# Side-chain recognition at a salmonid CARD domain

The target is a CARD domain-containing protein from Salmonidae, possibly a single domain of it.

Target sequence: LPGCSRELTDFKKYKHFVDHHRTALIDRVSQVEPLLDRLLERGIIIQNAYSEVRANRTNQKKMRELFDGPLKACGPKGKDIFLDILMDLEPFLISDLKGE

Starting minibinder: SLSPEEKFMKIFRLIKRYEKERELDIEKIKEYVEMLGDPGLYDLYEEIKNAKSVEEMKEALFYALQELVSLYDEDQQ

Predicted complex (target, then binder):
Amino acid sequence: LPGCSRELTDFKKYKHFVDHHRTALIDRVSQVEPLLDRLLERGIIIQNAYSEVRANRTNQKKMRELFDGPLKACGPKGKDIFLDILMDLEPFLISDLKGE
Amino acid sequence: SLSPEEKFMKIFRLIKRYEKERELDIEKIKEYVEMLGDPGLYDLYEEIKNAKSVEEMKEALFYALQELVSLYDEDQQ
Repeated sequence: LPGCSRELTDFKKYKHFVDHHRTALIDRVSQVEPLLDRLLERGIIIQNAYSEVRANRTNQKKMRELFDGPLKACGPKGKDIFLDILMDLEPFLISDLKGE
Repeated sequence: SLSPEEKFMKIFRLIKRYEKERELDIEKIKEYVEMLGDPGLYDLYEEIKNAKSVEEMKEALFYALQELVSLYDEDQQ
């Protein structure tokens, strides 16, 4: 990790929005199954991953598995699409997080 | 092999050099990235190799930096 405060500030500038807000998204996203449907439709996750995430009992566990598996694998362009879907499904949540 | 932090700093310096010099030598950037040789950036590496314009190259480098930040956060577990 860069050791000076200027480099640390620059490092944080490049963190993707969804990674920066991981905890809030896991805790607060309510429309998890529509999110998964959209991610499958857009090709961000494949059928096997979709089925595995859906098998979790709670929204928090679904979101956590999504972040720890398929979302890591899709890269920053996939995370842009993930955010676009969240802006459609959870506009007030995303607006609130942008204001932080 | 280079650590994620070392790769981050090399890409970051390329972006900062471009900002200062206002001239982007696309072929030199491709050579530098090829020397880094990290298949962990596979999709972004191909975008950098295939960039045909200054704007495509700037975008590819930005996404490469975001990916390296993500890999660094994994290593902090």

All structures and outcomes here are computed predictions from a structural model, unverified by measurement.

## The binder's fourth helix

The first mutant puts phenylalanine in place of the binder's Leu65, arginine in place of Gln66 and methionine in place of Tyr72. The originals touch the target's Tyr14, Pro76, and Leu1 and Phe11, respectively. Per the model, binding moves downward from the starting design. No reliable pose emerges, so crowding at position 65 is only a guess.

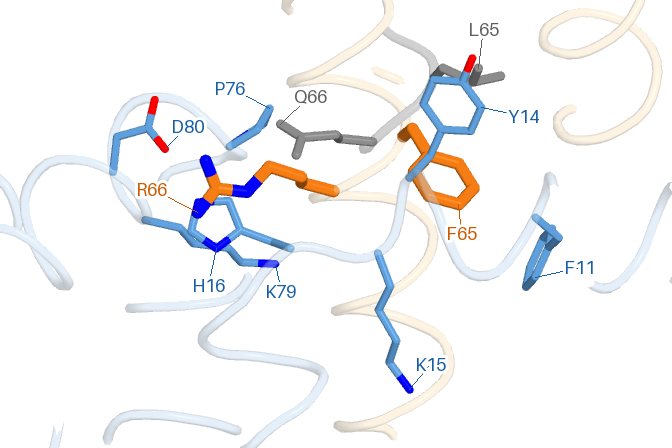
Arg66 and Phe65, overlaid on the earlier pose near target Tyr14 and Pro76, with old side chains gray, new ones orange and target residues blue. Throughout, dashed lines are the polar contacts of just the one model drawn; the text counts only contacts that most of the models share.

Consider valine in place of Ile48, asparagine in place of Gln66 and glutamine in place of Glu67. Ile48 has no steady contact, while the others rest on target Pro76. The combination tends to worsen predicted binding, leaving the placement uncertain. Asparagine may be too short to reach the proline.

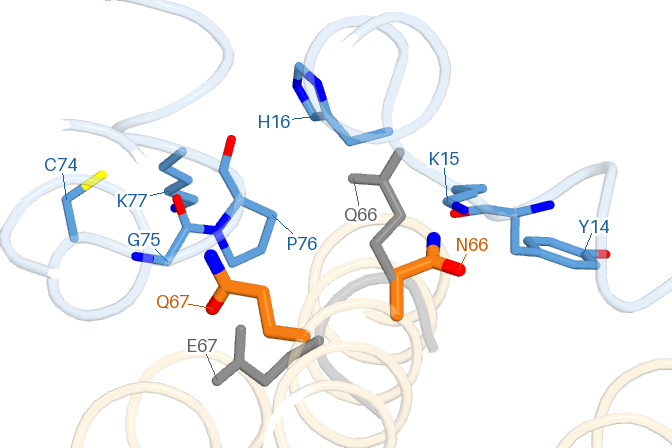
Asn66 and Gln67, overlaid on the earlier pose near target Pro76.

Next come aspartate in place of Val69 and tryptophan in place of both Tyr72 and Glu74. Val69 lies against target Phe11, Tyr14 and Lys15, Tyr72 against Leu1 and Phe11, and Glu74 against Lys72. Owing to these mutations, the modelled complex weakens and loses its defined pose. Burying a charge against aromatic rings is probably costly.

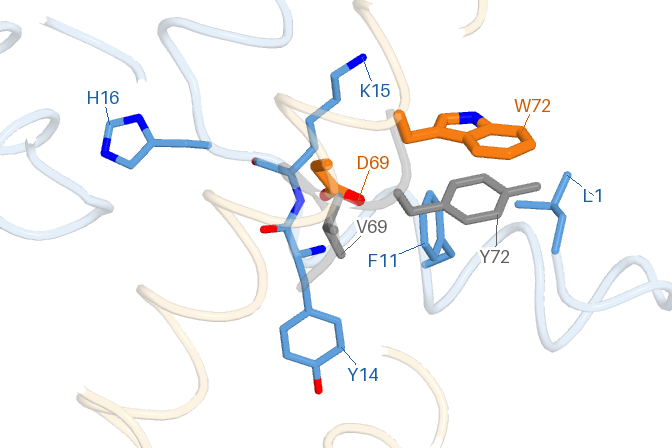
Trp72 and Asp69, overlaid on the earlier pose near target Phe11 and Tyr14.

Another mutant has isoleucine in place of Val69, tyrosine in place of Glu74 and asparagine in place of Ser70, which hydrogen-bonds to target Lys79. Given these mutations, the model would expect diminished binding, and it settles on no arrangement. Isoleucine keeps position 69 nonpolar, so size or the accompanying mutations may be responsible.

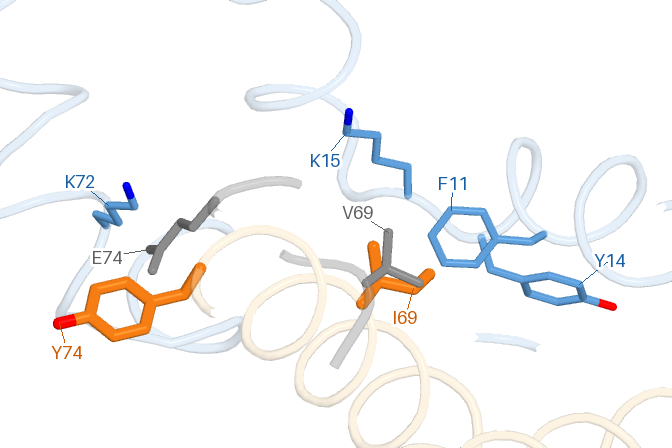
Ile69 and Tyr74 with target Phe11, Tyr14, Lys15 and Lys72.

## Around the target's Pro76 and Lys77

Serine in place of Leu44 and alanine in place of Glu47 join tyrosine in place of Leu65. Leu44 covers target Pro76, Glu47 forms a salt bridge with Lys77, and Leu65 meets Tyr14. In terms of predicted binding, this is a step backward from the best design so far. No pose is dependable, but alanine cannot keep the bridge and serine offers proline little nonpolar surface.

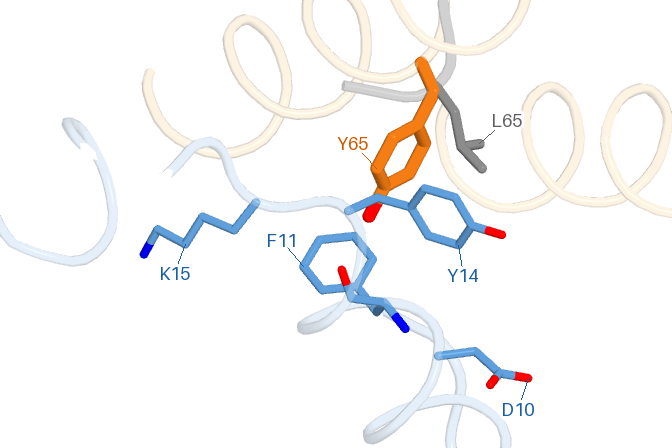
Tyr65, overlaid on the earlier pose near target Phe11 and Tyr14.

The next mutant has valine in place of Glu5, which touches target Leu1, tyrosine in place of Glu47 and glutamine in place of Tyr63. Tyr63 lies across target Pro76 and Lys77 and hydrogen-bonds to Asp80. Per the model, binding declines, with no clear docking. Losing both a ring and a charge beside Lys77 may explain it.

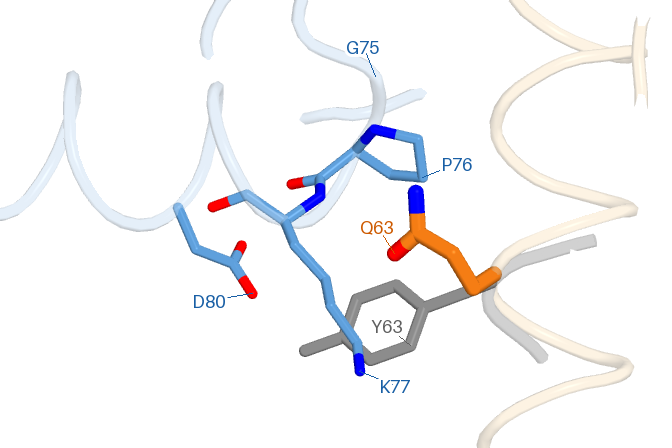
Gln63, overlaid on the earlier pose near target Pro76, Lys77 and Asp80.

Consider leucine in place of Phe12, tyrosine in place of Leu44 and valine in place of Ser70. The originals contact target Asp10 and Tyr14, Pro76, and Lys79, respectively. This set tends to leave predicted binding about the same, and it is not kept. Leu12 and Tyr44 retain their partners, while Val70 only grazes the target. Binder Phe8 gains Tyr14, and some packing on target Leu1 is lost. The serine's hydrogen bond appears dispensable here.

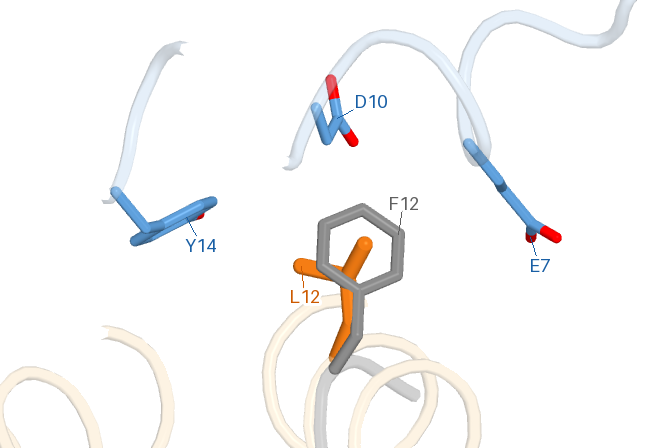
Leu12 with target Glu7, Asp10 and Tyr14.

Glutamate in place of Tyr63 and isoleucine in place of Glu67, both at target Pro76, come with leucine in place of Asp73, the salt-bridge partner of target Lys15. Owing to the three, the predicted complex weakens and its geometry becomes uncertain. Glu63 could be repelled by target Asp80, and leucine cannot pair with lysine.

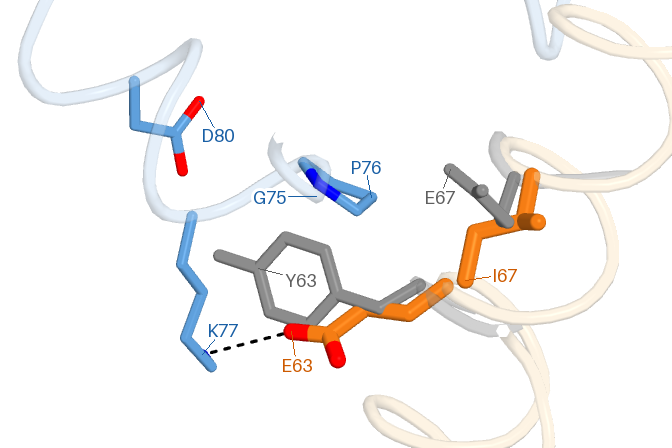
Glu63 and Ile67 with target Pro76, Lys77 and Asp80.

## The target's aromatic patch and its neighbours

Isoleucine in place of Phe8 and lysine in place of Phe62 accompany asparagine in place of Gln66. The originals touch target Phe11, Tyr14 and Pro76, in that order. Given this trio, the model would expect poorer binding, and it offers no trustworthy pose. Removing two rings plausibly leaves the target's aromatic surface poorly covered.

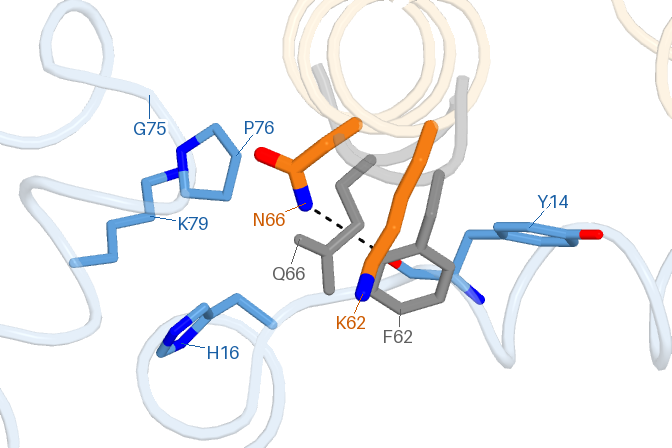
Asn66 and Lys62 with target Tyr14 and Pro76.

Now lysine stands in place of Glu5, leucine in place of Gln66 and serine in place of Asp73, altering the partners of target Leu1, Pro76 and Lys15. In terms of modelled binding, the mutant falls behind the best design so far. Its placement is unresolved, though the missing negative charge opposite Lys15 is again a suspect.

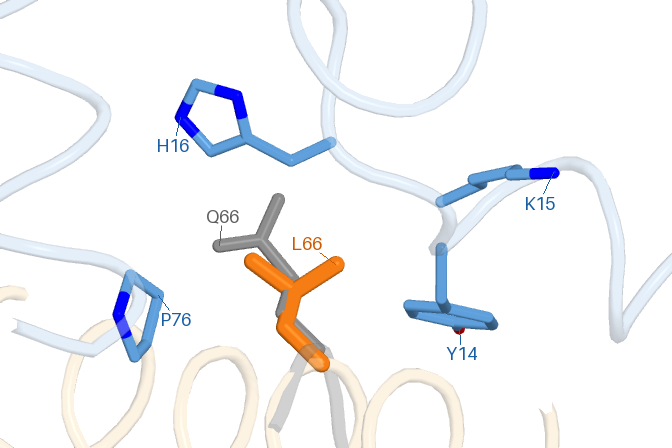
Leu66, overlaid on the earlier pose near target Tyr14 and Pro76.

Methionine in place of Lys16, which only brushes target Asp10, is combined with tryptophan in place of Tyr63 and tyrosine in place of Asp73, the partners of target Asp80 and Lys15. Per the model, binding moves downward, without a settled pose. Tryptophan keeps a ring but lacks tyrosine's hydroxyl, and Tyr73 cannot form a salt bridge. Either could matter.

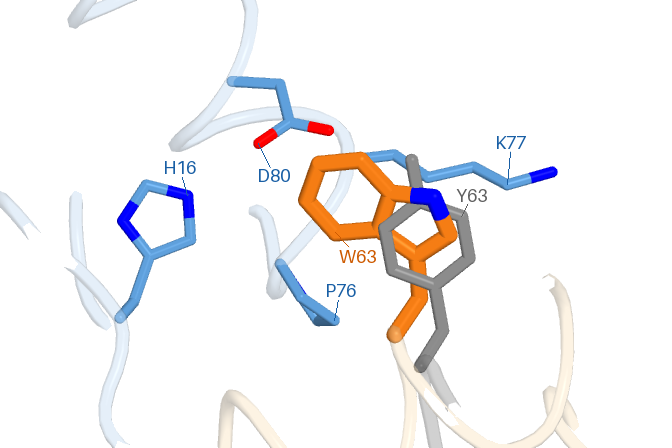
Trp63, overlaid on the earlier pose near target Pro76, Lys77 and Asp80.

Consider tyrosine in place of Phe12, asparagine in place of Gly40 and valine in place of Leu65. Phe12 touches target Asp10 and Tyr14, Leu65 also touches Tyr14, and Gly40 has no steady partner. Together they tend to improve predicted binding, and this becomes the best design so far.

The binder shifts, bringing Tyr12 onto target Leu8 and Phe11. Asn40 hydrogen-bonds to the backbone of target Ala73 and rests on Gly75. Val65 keeps Tyr14, which binder Ile15 and Tyr18 now also reach. A new polar anchor and a smaller side chain at 65 may allow closer seating, but their contributions cannot be separated.

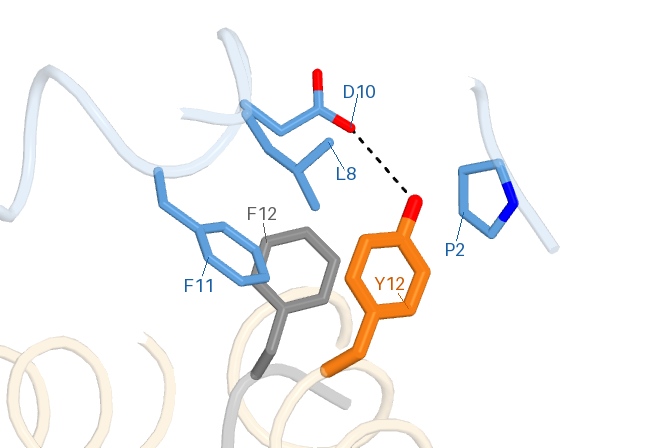
Tyr12 with target Leu8 and Phe11, the old binder overlaid on the new pose.

Onto that design go phenylalanine in place of Met9, aspartate in place of Glu47 and isoleucine in place of Ala64. Only Glu47 has a steady contact, its bridge to target Lys77. Owing to these mutations, the modelled complex strengthens greatly, and all three are carried forward.

The pose shifts again. Phe9 lies against target Glu7 and Phe11, Asp47 preserves the bridge, and Ile64 has no steady target partner. Binder Arg13 pairs with Glu7, Lys16 hydrogen-bonds to Tyr14 and Val65 reaches Phe11, while Ile15 and Tyr18 let go. Fuller enclosure of Phe11 is a likely reason, though no mutation is tested alone.

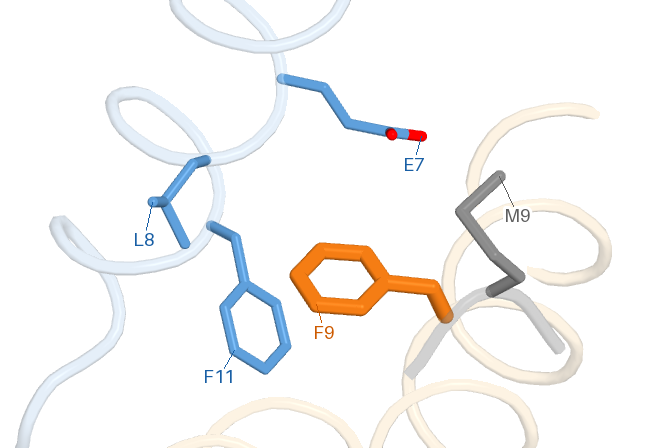
Phe9 with target Glu7, Leu8 and Phe11, the old binder overlaid on the new pose.

## The charged rim and the packing beside it

The next mutant has aspartate in place of Glu19, valine in place of Asp73 and leucine in place of Glu74. Glu19 skims target Tyr14, while Asp73 and Glu74 form salt bridges with target Lys15 and Lys72. Given these mutations, the model would expect greatly diminished binding. Asp19 and Val73 hold no steady contact, and Leu74 makes only glancing ones. Binder Lys16 loses its hydrogen bond and sits near the like-charged target Lys13. The two lost bridges probably account for much of the drop.

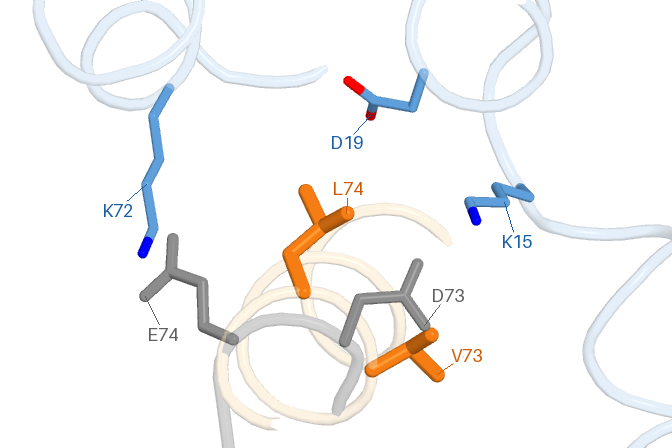
Leu74 and Val73 with target Lys15, Asp19 and Lys72.

Tyrosine in place of Phe9, tryptophan in place of Val65 and methionine in place of Leu68 alter three residues that touch target Phe11. In terms of predicted binding, this is a long step backward from the best design so far. Tyr9 hydrogen-bonds to target Glu7 but leaves Phe11, and Met68 loses steady contact. Trp65 still meets Phe11 and Tyr14, but binder Lys16 and Gln66 lose contacts with Tyr14. New hydrogen bonds seem not to repay the disturbed packing.

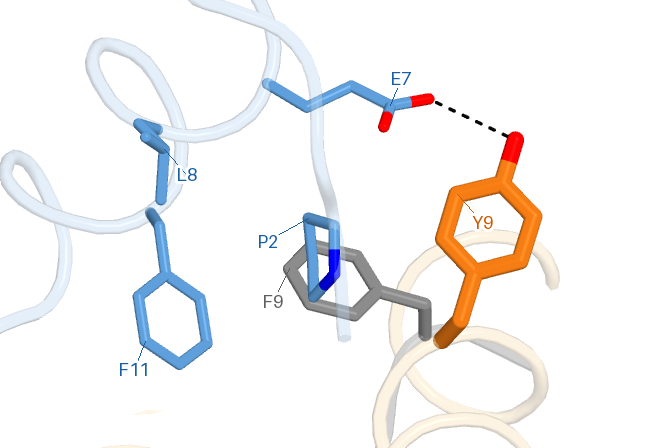
Tyr9 with target Glu7, Leu8 and Phe11.

Threonine in place of Tyr63 and asparagine in place of Asp73 come with tryptophan in place of Tyr72. The first two originals bond to target Asp80 and Lys15, and Tyr72 now lies on Leu8, Phe11 and Lys12. Per the model, binding falls steeply, and no pose is convincing. Asparagine keeps aspartate's shape without its charge, while threonine probably cannot span the tyrosine's site.

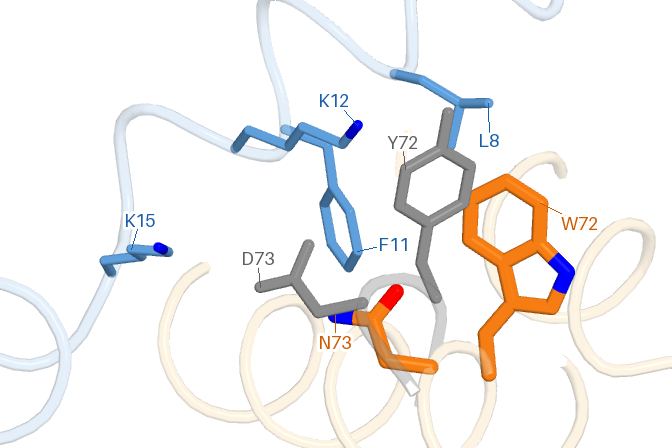
Trp72 and Asn73 with target Leu8, Phe11, Lys12 and Lys15.

Consider glutamine in place of Glu19, aspartate in place of Glu67 and lysine in place of Glu74. The glutamates lie by target Tyr14, Pro76 and Lys72, respectively. This set tends to worsen predicted binding sharply, leaving the docking in doubt. Charge reversal opposite Lys72 could turn attraction into repulsion.

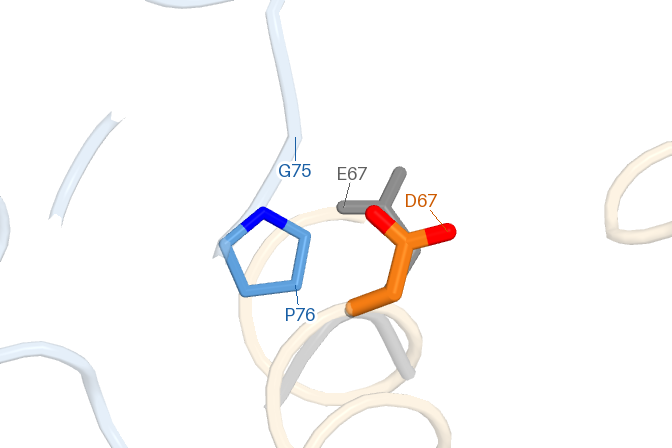
Asp67 with target Gly75 and Pro76.

Tryptophan in place of Val65 is now paired with leucine in place of Ser70 and glutamine in place of Glu74. Val65 meets target Phe11 and Tyr14, Ser70 now only grazes Asp19 and Lys79, and Glu74 bridges to Lys72. Owing to these mutations, the predicted complex weakens greatly and lacks a firm pose. Bulk at 65 and a lost charge at 74 are both plausible causes.

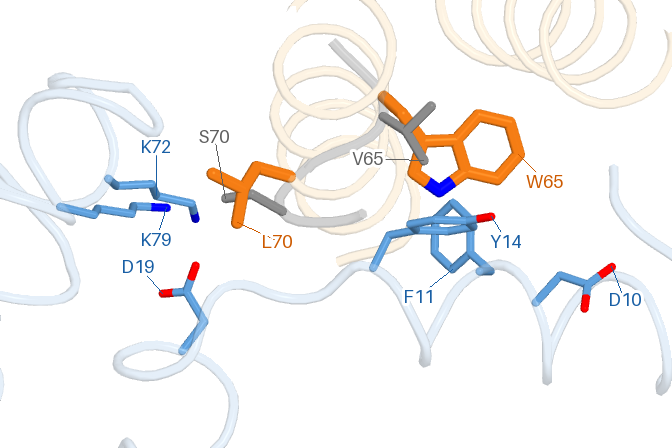
Trp65 and Leu70 with target Phe11, Tyr14, Asp19 and Lys79.

Valine in place of Asn40, tyrosine in place of Asp47 and threonine in place of Tyr63 change the partners of the target's Lys72 and Ala73 backbone, Lys77, and Asp80, respectively. Given these mutations, the model would expect far poorer binding. It finds no reliable arrangement, perhaps because three polar anchors go at once.

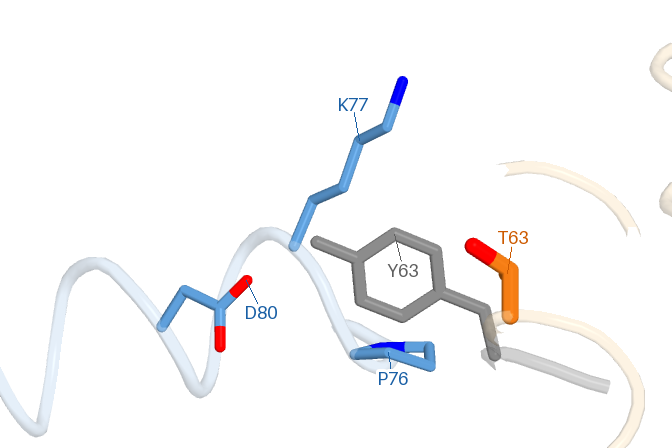
Thr63 with target Pro76, Lys77 and Asp80.

## The interface as a whole

The best design overall carries Phe9, Tyr12, Asn40, Asp47, Ile64 and Val65. Its interface is modelled with confidence, and its predicted binding is far better than the starting design's.

Final sequence: SLSPEEKFFKIYRLIKRYEKERELDIEKIKEYVEMLGDPNLYDLYEDIKNAKSVEEMKEALFYIVQELVSLYDEDQQ

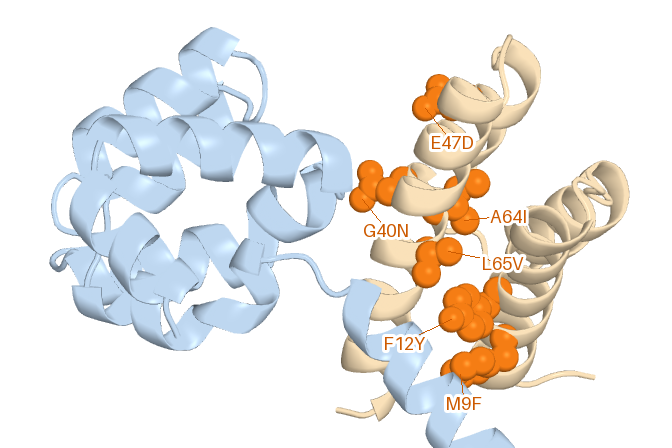
The final complex, with the target pale blue, the binder pale orange and side chains that differ from the start as orange spheres.

Because mutations always come in groups, the preferences at single positions are inferences. The predictions favor enclosing the target's Phe11 and Tyr14 with aromatic rings at binder positions 9, 12, 62 and 72, leucine at 68, and compact valines at 65 and 69. At target Pro76 they favor Gln66, Glu67, a sizeable side chain at 44, and Tyr63, whose hydroxyl can reach Asp80.

Around this packing, they favor acidic residues at binder positions 47, 73 and 74, facing target Lys77, Lys15 and Lys72. Binder Arg13 pairs with Glu7, Lys16 bonds to Tyr14, and Asn40 holds the target backbone. Positions 12, 44 and 70 show some tolerance. The changes to avoid, on these predictions, are a ring at 65, a buried charge at 69, replacement of Tyr63, and loss or reversal of the negative charges facing the target's lysines.